# Reading a nanobody interface through its side chains

The starting design was a 123-residue nanobody (VHH) directed at a pyridoxamine 5'-phosphate oxidase N-terminal domain-containing protein from Campylobacterota.

Target sequence: MKTLTELLAGFQSVVLGTLGSNGYPFSSYAPFYYDGEEVYIFISNLATHAKNIQSTPRASTLFVEDESKSENIFARKRISLQCDVTSVSREDERFNTIMENFKDKFDAPIVTMLMGMKDFNLYALKPIYGEATFGFGEAYHIGGEKMNTLVIRRGDKGHK

Starting binder: DVQLVESGGGLVQPGGSLRLSCVASGFKFSLSKMGWVRQAPGKGLEWVSDILFAEYIKYADSVKGRFAISRDNAKNTLYLQMNRLKPEDTAVYYCARHSFEETNKEVTHSLIAGQGTQVTVSS

Modelled complex:
């Protein structure tokens, strides 16, 4: 059985879905840090996805295997989450802890530079629903108390 | 040793164009936030534009739509294309590097500028 932590460890960035003020979904991406419960992104308030999140504090995430690594393009391995979004203030004690993890995951000088840019804000994406698929016959919901455990959605032994 | 060498200034009539260049050395140019500031006669420094990577570009309201900042990381060179120049654009233009340092969990910001290049817009 795999946890979301183990699965997300192979990714540096996440595809985001946010809701535009015009009522249409907007696709983008961001580097992220995952602490076992929430996905964190550190993005500029000048970017469209940040404006969308500020207006409608909900986002989807898609973690999908690279096309070049896919055995079957119709069944790429993927994890989809639907999340509530909250901001993490620079005065919040969590801010420094989370940003230290960004420095550990990414290039620390670049992360330090972005921290010095006042238009960058930290957001926590808390999963409320999720699905994971590992090709045909391996479908899961994301469940458990912390929304970080894979729960079999179908019988994986008999499906195609 | 950080060096920023501006060029491309000169005398131009209102409505004209100039392209400023800034050759940088002594730091990782491609990873640095760069910008332009200017100083008109008898006035303080005025921020003009900033660029980080290709995505984070900002302009002062007074130049938006007329000026375009760009960079060539292979040549360690920053550019400012100035179009539809006005007498109010007359100034010494400085190429600037933003420096960020963290001490005691506090990020400090400073600006390192070159010697500048004179732009004079006059009929």
């Amino acid at each position: 059985m795999k946890t979301l932590t183990e699965l997300l460890a192979g990714f540096q960035s996440v595809v985001l879905g946010t809701l535009g003020s015009n009522g249409y979904p907007f696709s983008s991406y961001a580097p992220f840090y995952y602490d076992g419960e929430e996905v964190y992104i550190f993005i500029s308030n000048l970017a469209t996805h940040a404006k969308n999140i500020q207006s409608t504090p909900r986002a989807s995430t898609l973690f999908v295997e690279d096309e070049s690594k896919s055995e079957n393009i119709f069944a790429r391995k993927r994890i989809s989450l639907q999340c509530d979004v909250t901001s993490v203030s620079r005065e919040d004690e969590r801010f420094n802890t989370i940003m230290e993890n960004f420095k550990d995951k990414f290039d620390a000088p670049i992360v330090t530079m972005l921290m010095g840019m006042k238009d960058f804000n930290l957001y926590a994406l808390k999963p409320i629903y999720g699905e994971a698929t590992f090709g045909f016959g391996e479908a899961y919901h994301i469940g458990g108390e912390k929304m970080n455990t894979l729960v079999i959605r179908r019988g994986d032994k008999g499906h195609k | 040793d950080v060096q920023l060498v501006e060029s491309g200034g000169g005398l131009v009539q209102p409505g004209g164009s100039l392209r400023l260049s800034c050759v940088a050395s002594g730091f990782k140019f491609s990873l640095s936030k760069m910008g332009w500031v200017r100083q008109a006669p008898g006035k303080g420094l005025e921020w003009v534009s900033d660029i980080l990577f290709a995505e984070y570009i900002k302009y002062a309201d007074s130049v938006k739509g007329r000026f375009a900042i760009s960079r060539d990381n292979a040549k360690n060179t920053l550019y400012l294309q100035m179009n539809r120049l006005k007498p109010e654009d007359t100034a010494v233009y400085y190429c600037a590097r933003h420096s960020f340092e963290e001490t005691n969990k506090e990020v400090t910001h400073s600006l390192i500028a070159g010697q500048g290049t004179q732009v004079t817009v006059s009929s």

All structures and outcomes here were predictions, untested by experiment. Numbering runs sequentially along each chain rather than by an antibody scheme.

The binder sat on a largely nonpolar patch. Its Leu52 lay against target Met113 and Met117, its Tyr56 against target Phe120, its Phe100 against target Met113 and Gly116, and its Val107 against that same glycine. Binder Glu102 formed a salt bridge with target Lys103, close to the like charge of target Glu100.

## Trial 1

Y56E and F100T replaced the rings touching target Phe120, Met113 and Gly116. With both in place, the binder was predicted to fall far short of the start. No reliable pose emerged, perhaps because the smaller, polar residues covered this surface poorly.

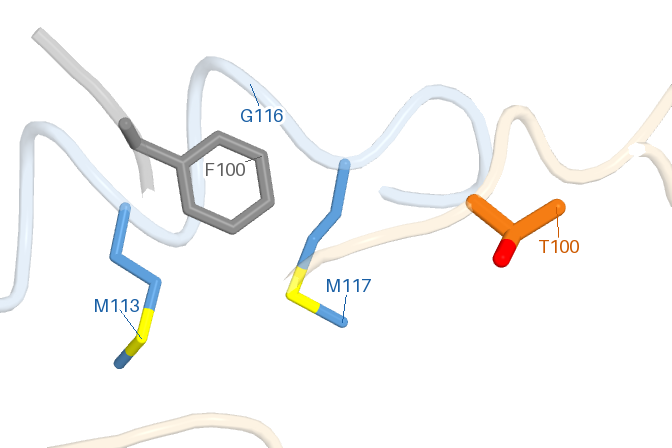
F100T is overlaid on the earlier pose near target Met113, Gly116 and Met117, with the old side chain gray, the new orange and target residues blue. Dashes in these pictures mark polar contacts in a single prediction; only those that persist from model to model count as bonds in the text.

## Trial 2

L31F and F53S changed residues grazing target Ile110 and Met113, while Y56M replaced the ring on target Phe120. The variant behaved as a compromised binder in the model. Its placement was uncertain, so contacts could not explain the loss.

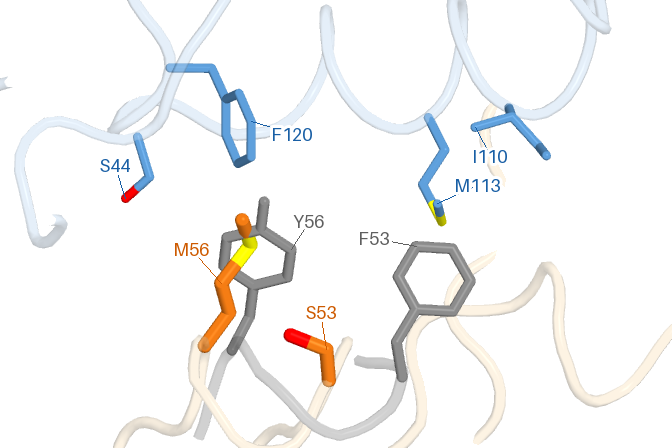
Y56M and F53S appear with target Ser44, Ile110, Met113 and Phe120.

## Trial 3

K33R changed a lysine brushing target Met113 and Met117. F100Y added a hydroxyl to the ring on target Met113 and Gly116, and V107I enlarged that glycine's other partner. Per the model, the set probably enhanced recognition, and it became the current lead.

Binder Arg33 now rested on target Met117, Tyr100 kept the ring's contacts, and Ile107 also reached target Met115. Fuller packing against these methionines plausibly helped, though no replacement was tested alone.

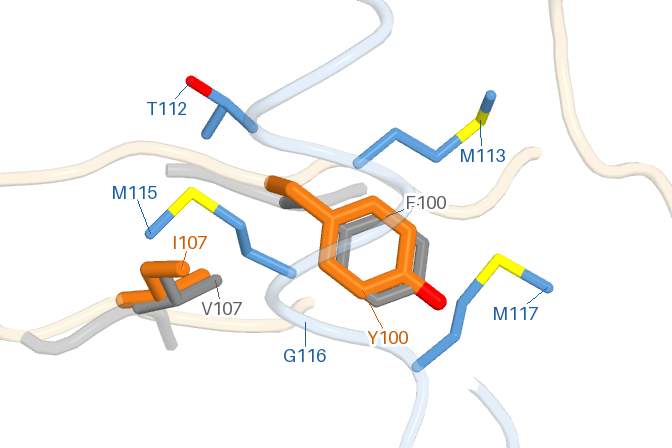
F100Y and V107I appear with target Met113, Met115, Gly116 and Met117.

## Trial 4

R33L altered the contact with target Met117, and I107D those with target Met115 and Gly116. With these in place, the modelled binder badly underperformed the current lead. It lacked a dependable pose, possibly because aspartate is costly to strip of water against a nonpolar surface.

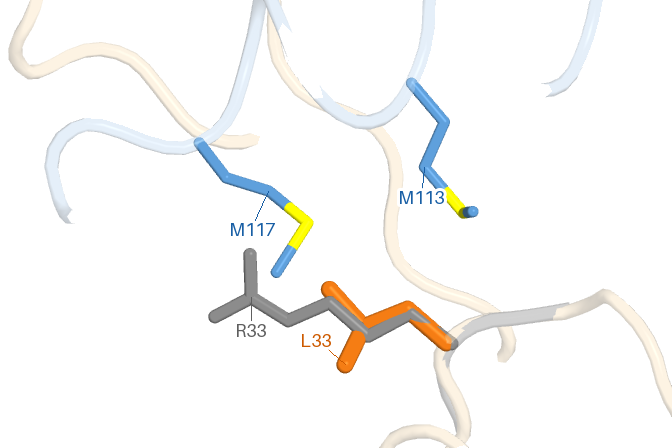
R33L is overlaid on the earlier pose beside target Met113 and Met117.

## Trial 5

R33Y replaced the arginine on target Met117, and K58R a lysine without a steady partner. The variant behaved as a severely compromised binder in the prediction. Its position was unresolved, although a rigid ring at binder position 33 may have crowded the interface.

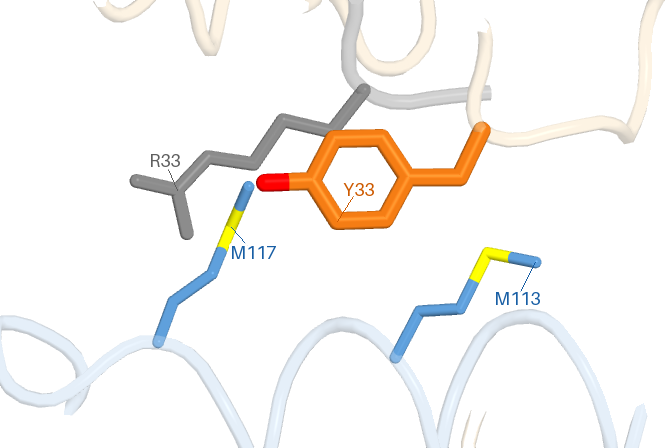
R33Y appears with target Met113 and Met117.

## Trial 6

L52V shortened the leucine on target Met113 and Met117, while K58N changed the unpartnered lysine. Per the model, the pair probably impaired recognition severely. No convincing pose formed; valine may have been too short to reach both methionines.

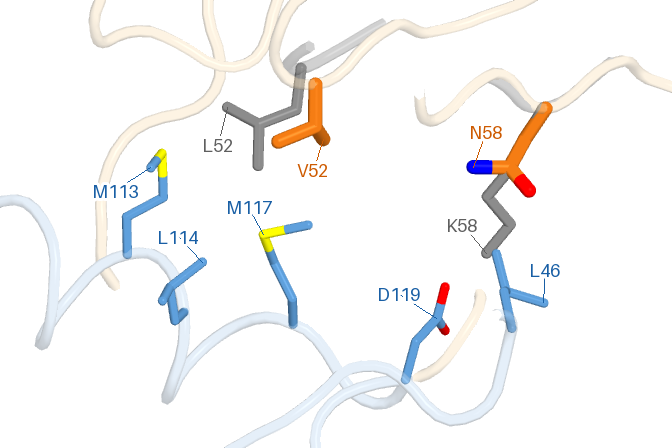
L52V and K58N are overlaid on the earlier pose near target Leu46, Met113, Met117 and Asp119.

## Trial 7

L31F changed a leucine that lay against target Ile110 in the current lead. Y100A and I107Q replaced the residues covering target Met113, Met115 and Gly116. With all three, predicted binding dropped steeply. The pose was uncertain, and losing so much nonpolar cover around the glycine was a plausible cause.

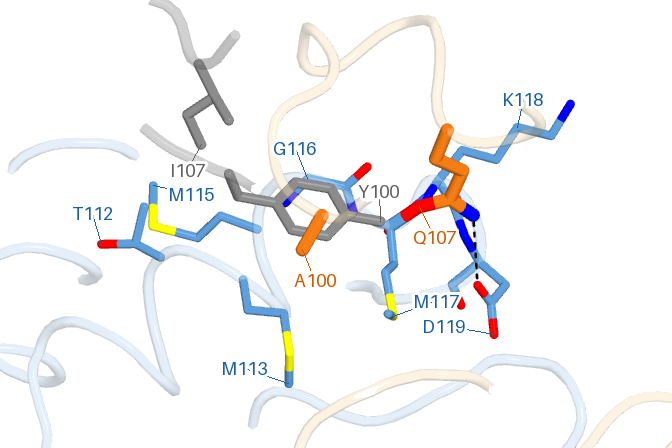
Y100A and I107Q appear with target Met113, Met115 and Gly116.

## Trial 8

L31V shortened the side chain on target Ile110, and E102T removed the charge paired with target Lys103. The variant behaved as a much poorer binder computationally and could not be placed reliably. Losing the salt bridge may have outweighed any relief of repulsion from target Glu100.

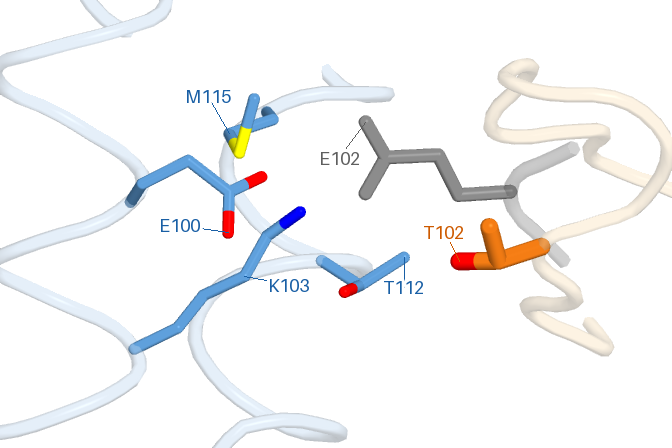
E102T is overlaid on the earlier pose near target Glu100 and Lys103.

## Trial 9

Y100M replaced the ring on target Met113 and Gly116, and K105L a lysine skimming target Asn96. Per the model, recognition probably suffered greatly, with no settled pose. Methionine is nonpolar but flexible, so it may substitute poorly for a flat ring.

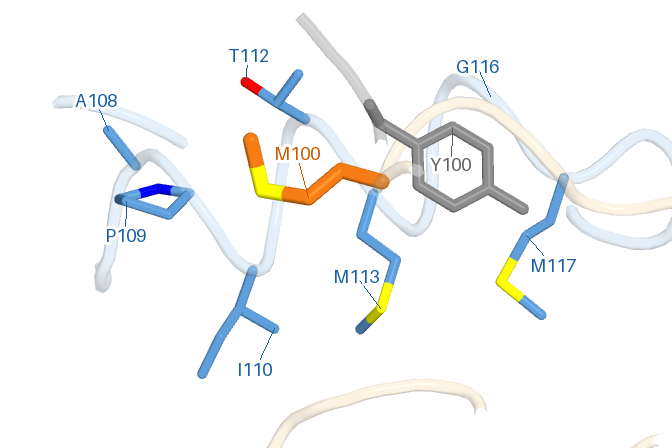
Y100M is overlaid on the earlier pose near target Thr112, Met113 and Gly116.

## Trial 10

L52F enlarged the residue on target Met113 and Met117, Y56Q replaced the ring on target Ser44 and Phe120, and K105G removed the side chain grazing target Asn96. With these in place, the binder was predicted to trail the current lead badly. No trustworthy pose distinguished crowding from lost packing or added flexibility.

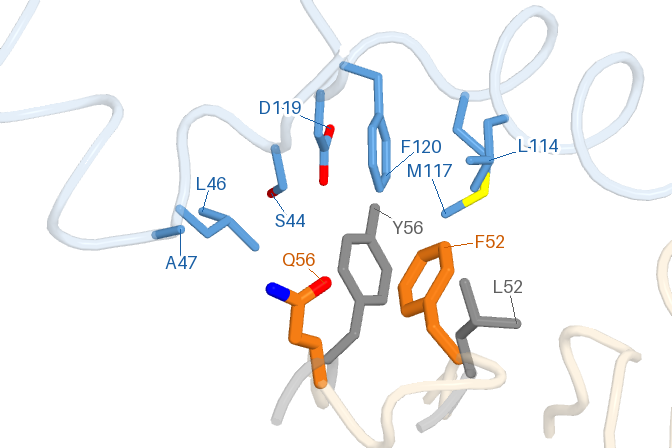
Y56Q and L52F are overlaid on the earlier pose near target Ser44, Met117 and Phe120.

## Trial 11

Y56V and Y100I exchanged the rings on target Ser44, Phe120, Met113 and Gly116 for branched side chains. The variant behaved as a heavily compromised binder in the model. It found no clear pose, suggesting that nonpolar character alone was insufficient at one or both positions.

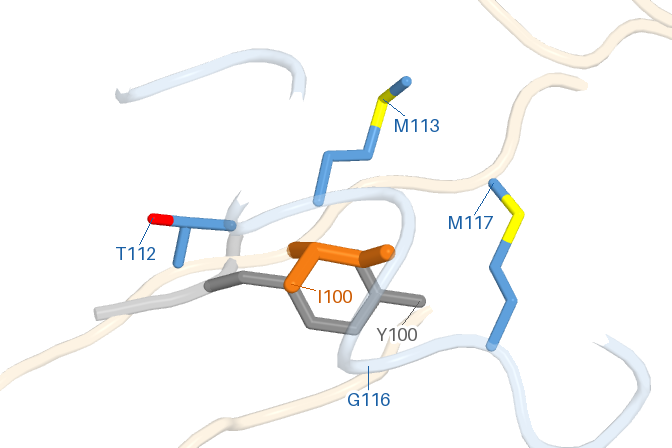
Y100I appears with target Thr112, Met113, Gly116 and Met117.

## Trial 12

L31Q changed the leucine on target Ile110, and Y56H the tyrosine on target Ser44 and Phe120. Per the model, the pair probably enhanced recognition, and both were carried forward.

Binder Gln31 still touched target Ile110. Binder His56 lay against target Leu46 and Phe120 and hydrogen-bonded to target Asp119. A compact ring combining packing with a polar bond may suit this mixed surface, though the glutamine could also have contributed.

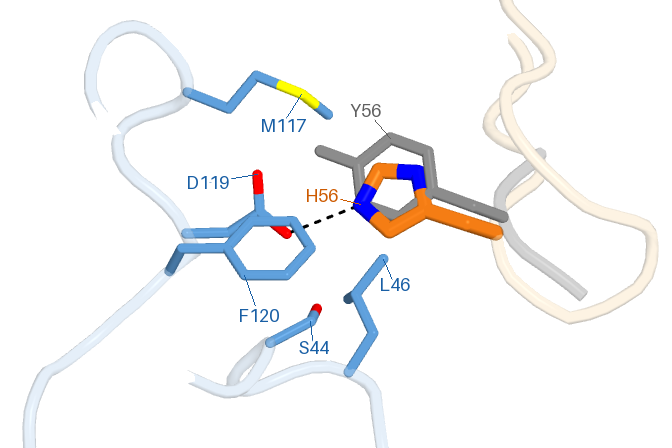
Y56H appears with target Ser44, Leu46, Asp119 and Phe120.

## Trial 13

K58I replaced a lysine that now touched target Leu46 and formed a salt bridge with target Asp119. Y100I replaced the ring on target Met113, Gly116 and Met117. With both, the modelled binder fell far behind the current lead. Its pose was doubtful, plausibly reflecting loss of the charge pair, the ring or both.

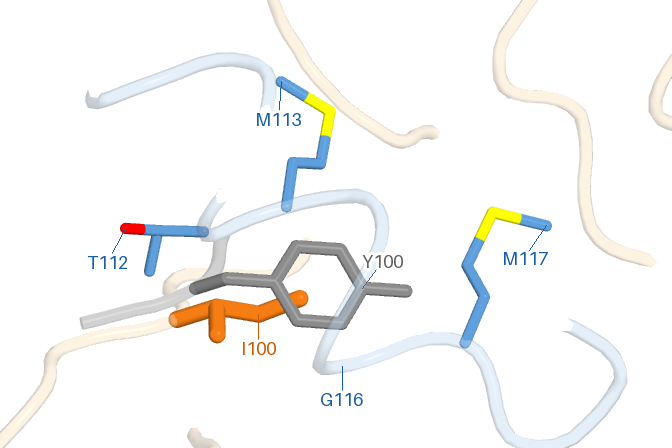
Y100I is shown beside target Met113, Gly116 and Met117.

## Trial 14

R33L changed the arginine on target Met117, and Y100F removed the hydroxyl from the ring on target Met113, Gly116 and Met117. The variant behaved as an improved binder in the prediction and became the current lead.

Binder Leu33 kept the contact with target Met117, while binder Phe100 covered target Thr112, Met113 and Gly116. Less polar side chains may have suited the methionines. R33L had also appeared in trial 4, making I107D the likelier culprit there, although the backgrounds differed.

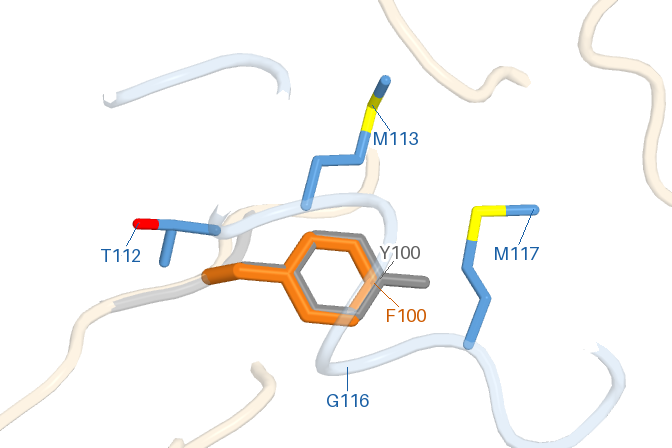
Y100F appears with target Thr112, Met113, Gly116 and Met117.

## Trial 15

S32T changed a serine brushing target Met113, while F100I and I107P replaced the residues covering target Thr112, Met113, Met115 and Gly116. Per the model, these probably impaired recognition severely, leaving no credible pose. The ring was gone, and proline may also have distorted the binder's loop.

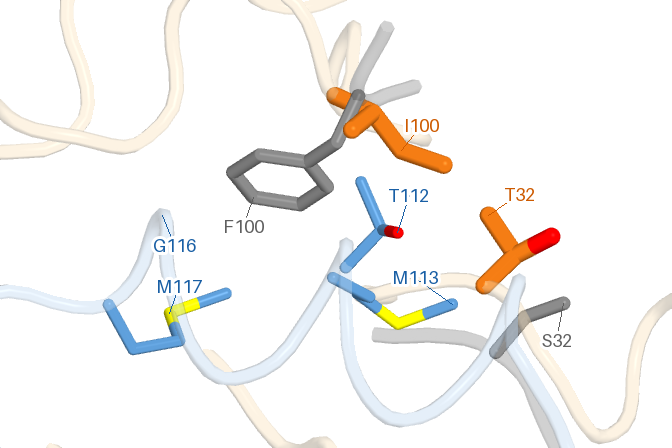
F100I and S32T appear with target Thr112, Met113 and Gly116.

## Trial 16

L33H changed the leucine on target Met117, F100I the ring over target Gly116, and E102G the partner of target Lys103. With these in place, predicted binding was far poorer. The pose was unresolved, and lost packing or the missing salt bridge could each have been responsible.

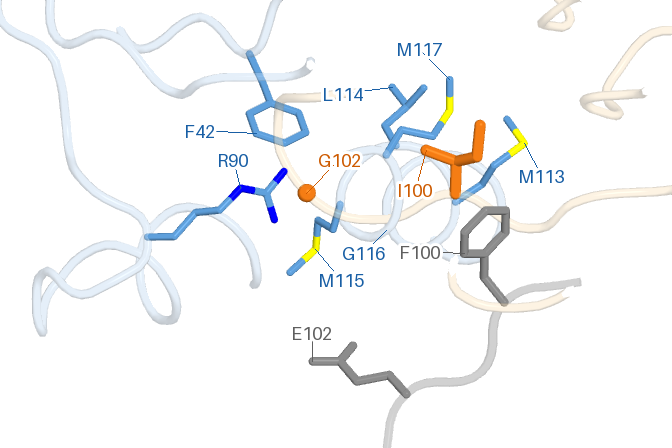
F100I and E102G are overlaid on the earlier pose near target Met113, Met115 and Gly116.

## Trial 17

S32F enlarged the serine grazing target Met113. H56L replaced the ring touching target Leu46, Met117, Asp119 and Phe120, and I107S shrank the residue on target Met115 and Gly116. The variant behaved as a much weaker binder in the model, without a secure pose. Leucine's inability to hydrogen-bond through its side chain was one possible cause.

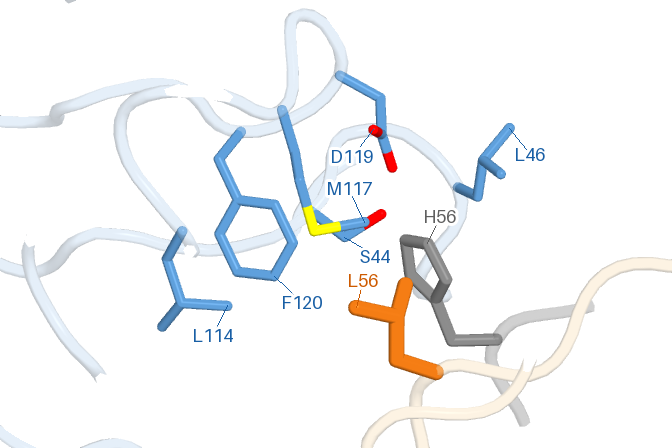
H56L appears with target Leu46, Met117, Asp119 and Phe120.

## Trial 18

H56V and K58S replaced both partners of target Leu46 and Asp119, and K105S the lysine skimming target Asn96. Per the model, recognition probably deteriorated sharply. No firm pose remained, perhaps because the hydrogen bond and salt bridge to the aspartate were lost together.

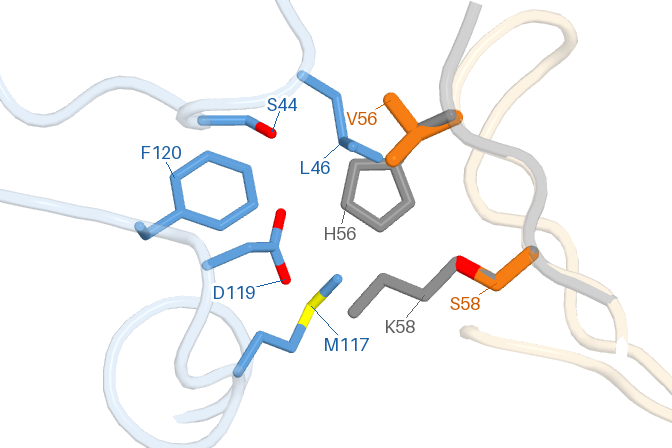
H56V and K58S are overlaid on the earlier pose near target Leu46, Asp119 and Phe120.

## What this target wants from a binder

The best design came from trial 14 and differed from the start by L31Q, K33L, Y56H and V107I. It was predicted to bind far better than the start, with moderate confidence in its interface.

Final binder: DVQLVESGGGLVQPGGSLRLSCVASGFKFSQSLMGWVRQAPGKGLEWVSDILFAEHIKYADSVKGRFAISRDNAKNTLYLQMNRLKPEDTAVYYCARHSFEETNKEITHSLIAGQGTQVTVSS

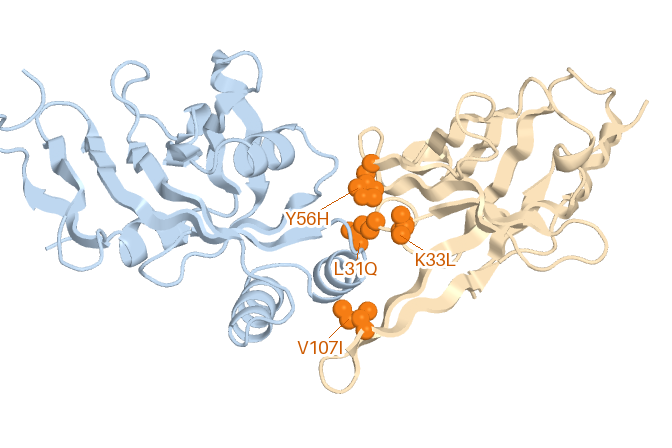
The final complex shows the target in pale blue and the binder in pale orange, with side chains that differ from the start as orange spheres.

The predictions favored nonpolar cover for the target's methionine-rich stretch: binder Leu33 and Leu52 on target Met117, an aromatic ring at binder position 100 over target Met113 and Gly116, and binder Ile107 on target Met115 and Gly116. Because glycine has no side chain, a flat ring can lie close to its backbone.

Around that core, they favored binder His56 against target Phe120, binder His56 and Lys58 engaging target Leu46 and Asp119, and binder Glu102 paired with target Lys103. Binder position 31 accepted glutamine beside target Ile110.

Since replacements always came in groups, the cautions are inferences. In the binder, the predictions argued against nonaromatic residues at 56 or 100, polar residues or proline at 107, rings at 31 through 33, resizing Leu52, and giving up either salt bridge.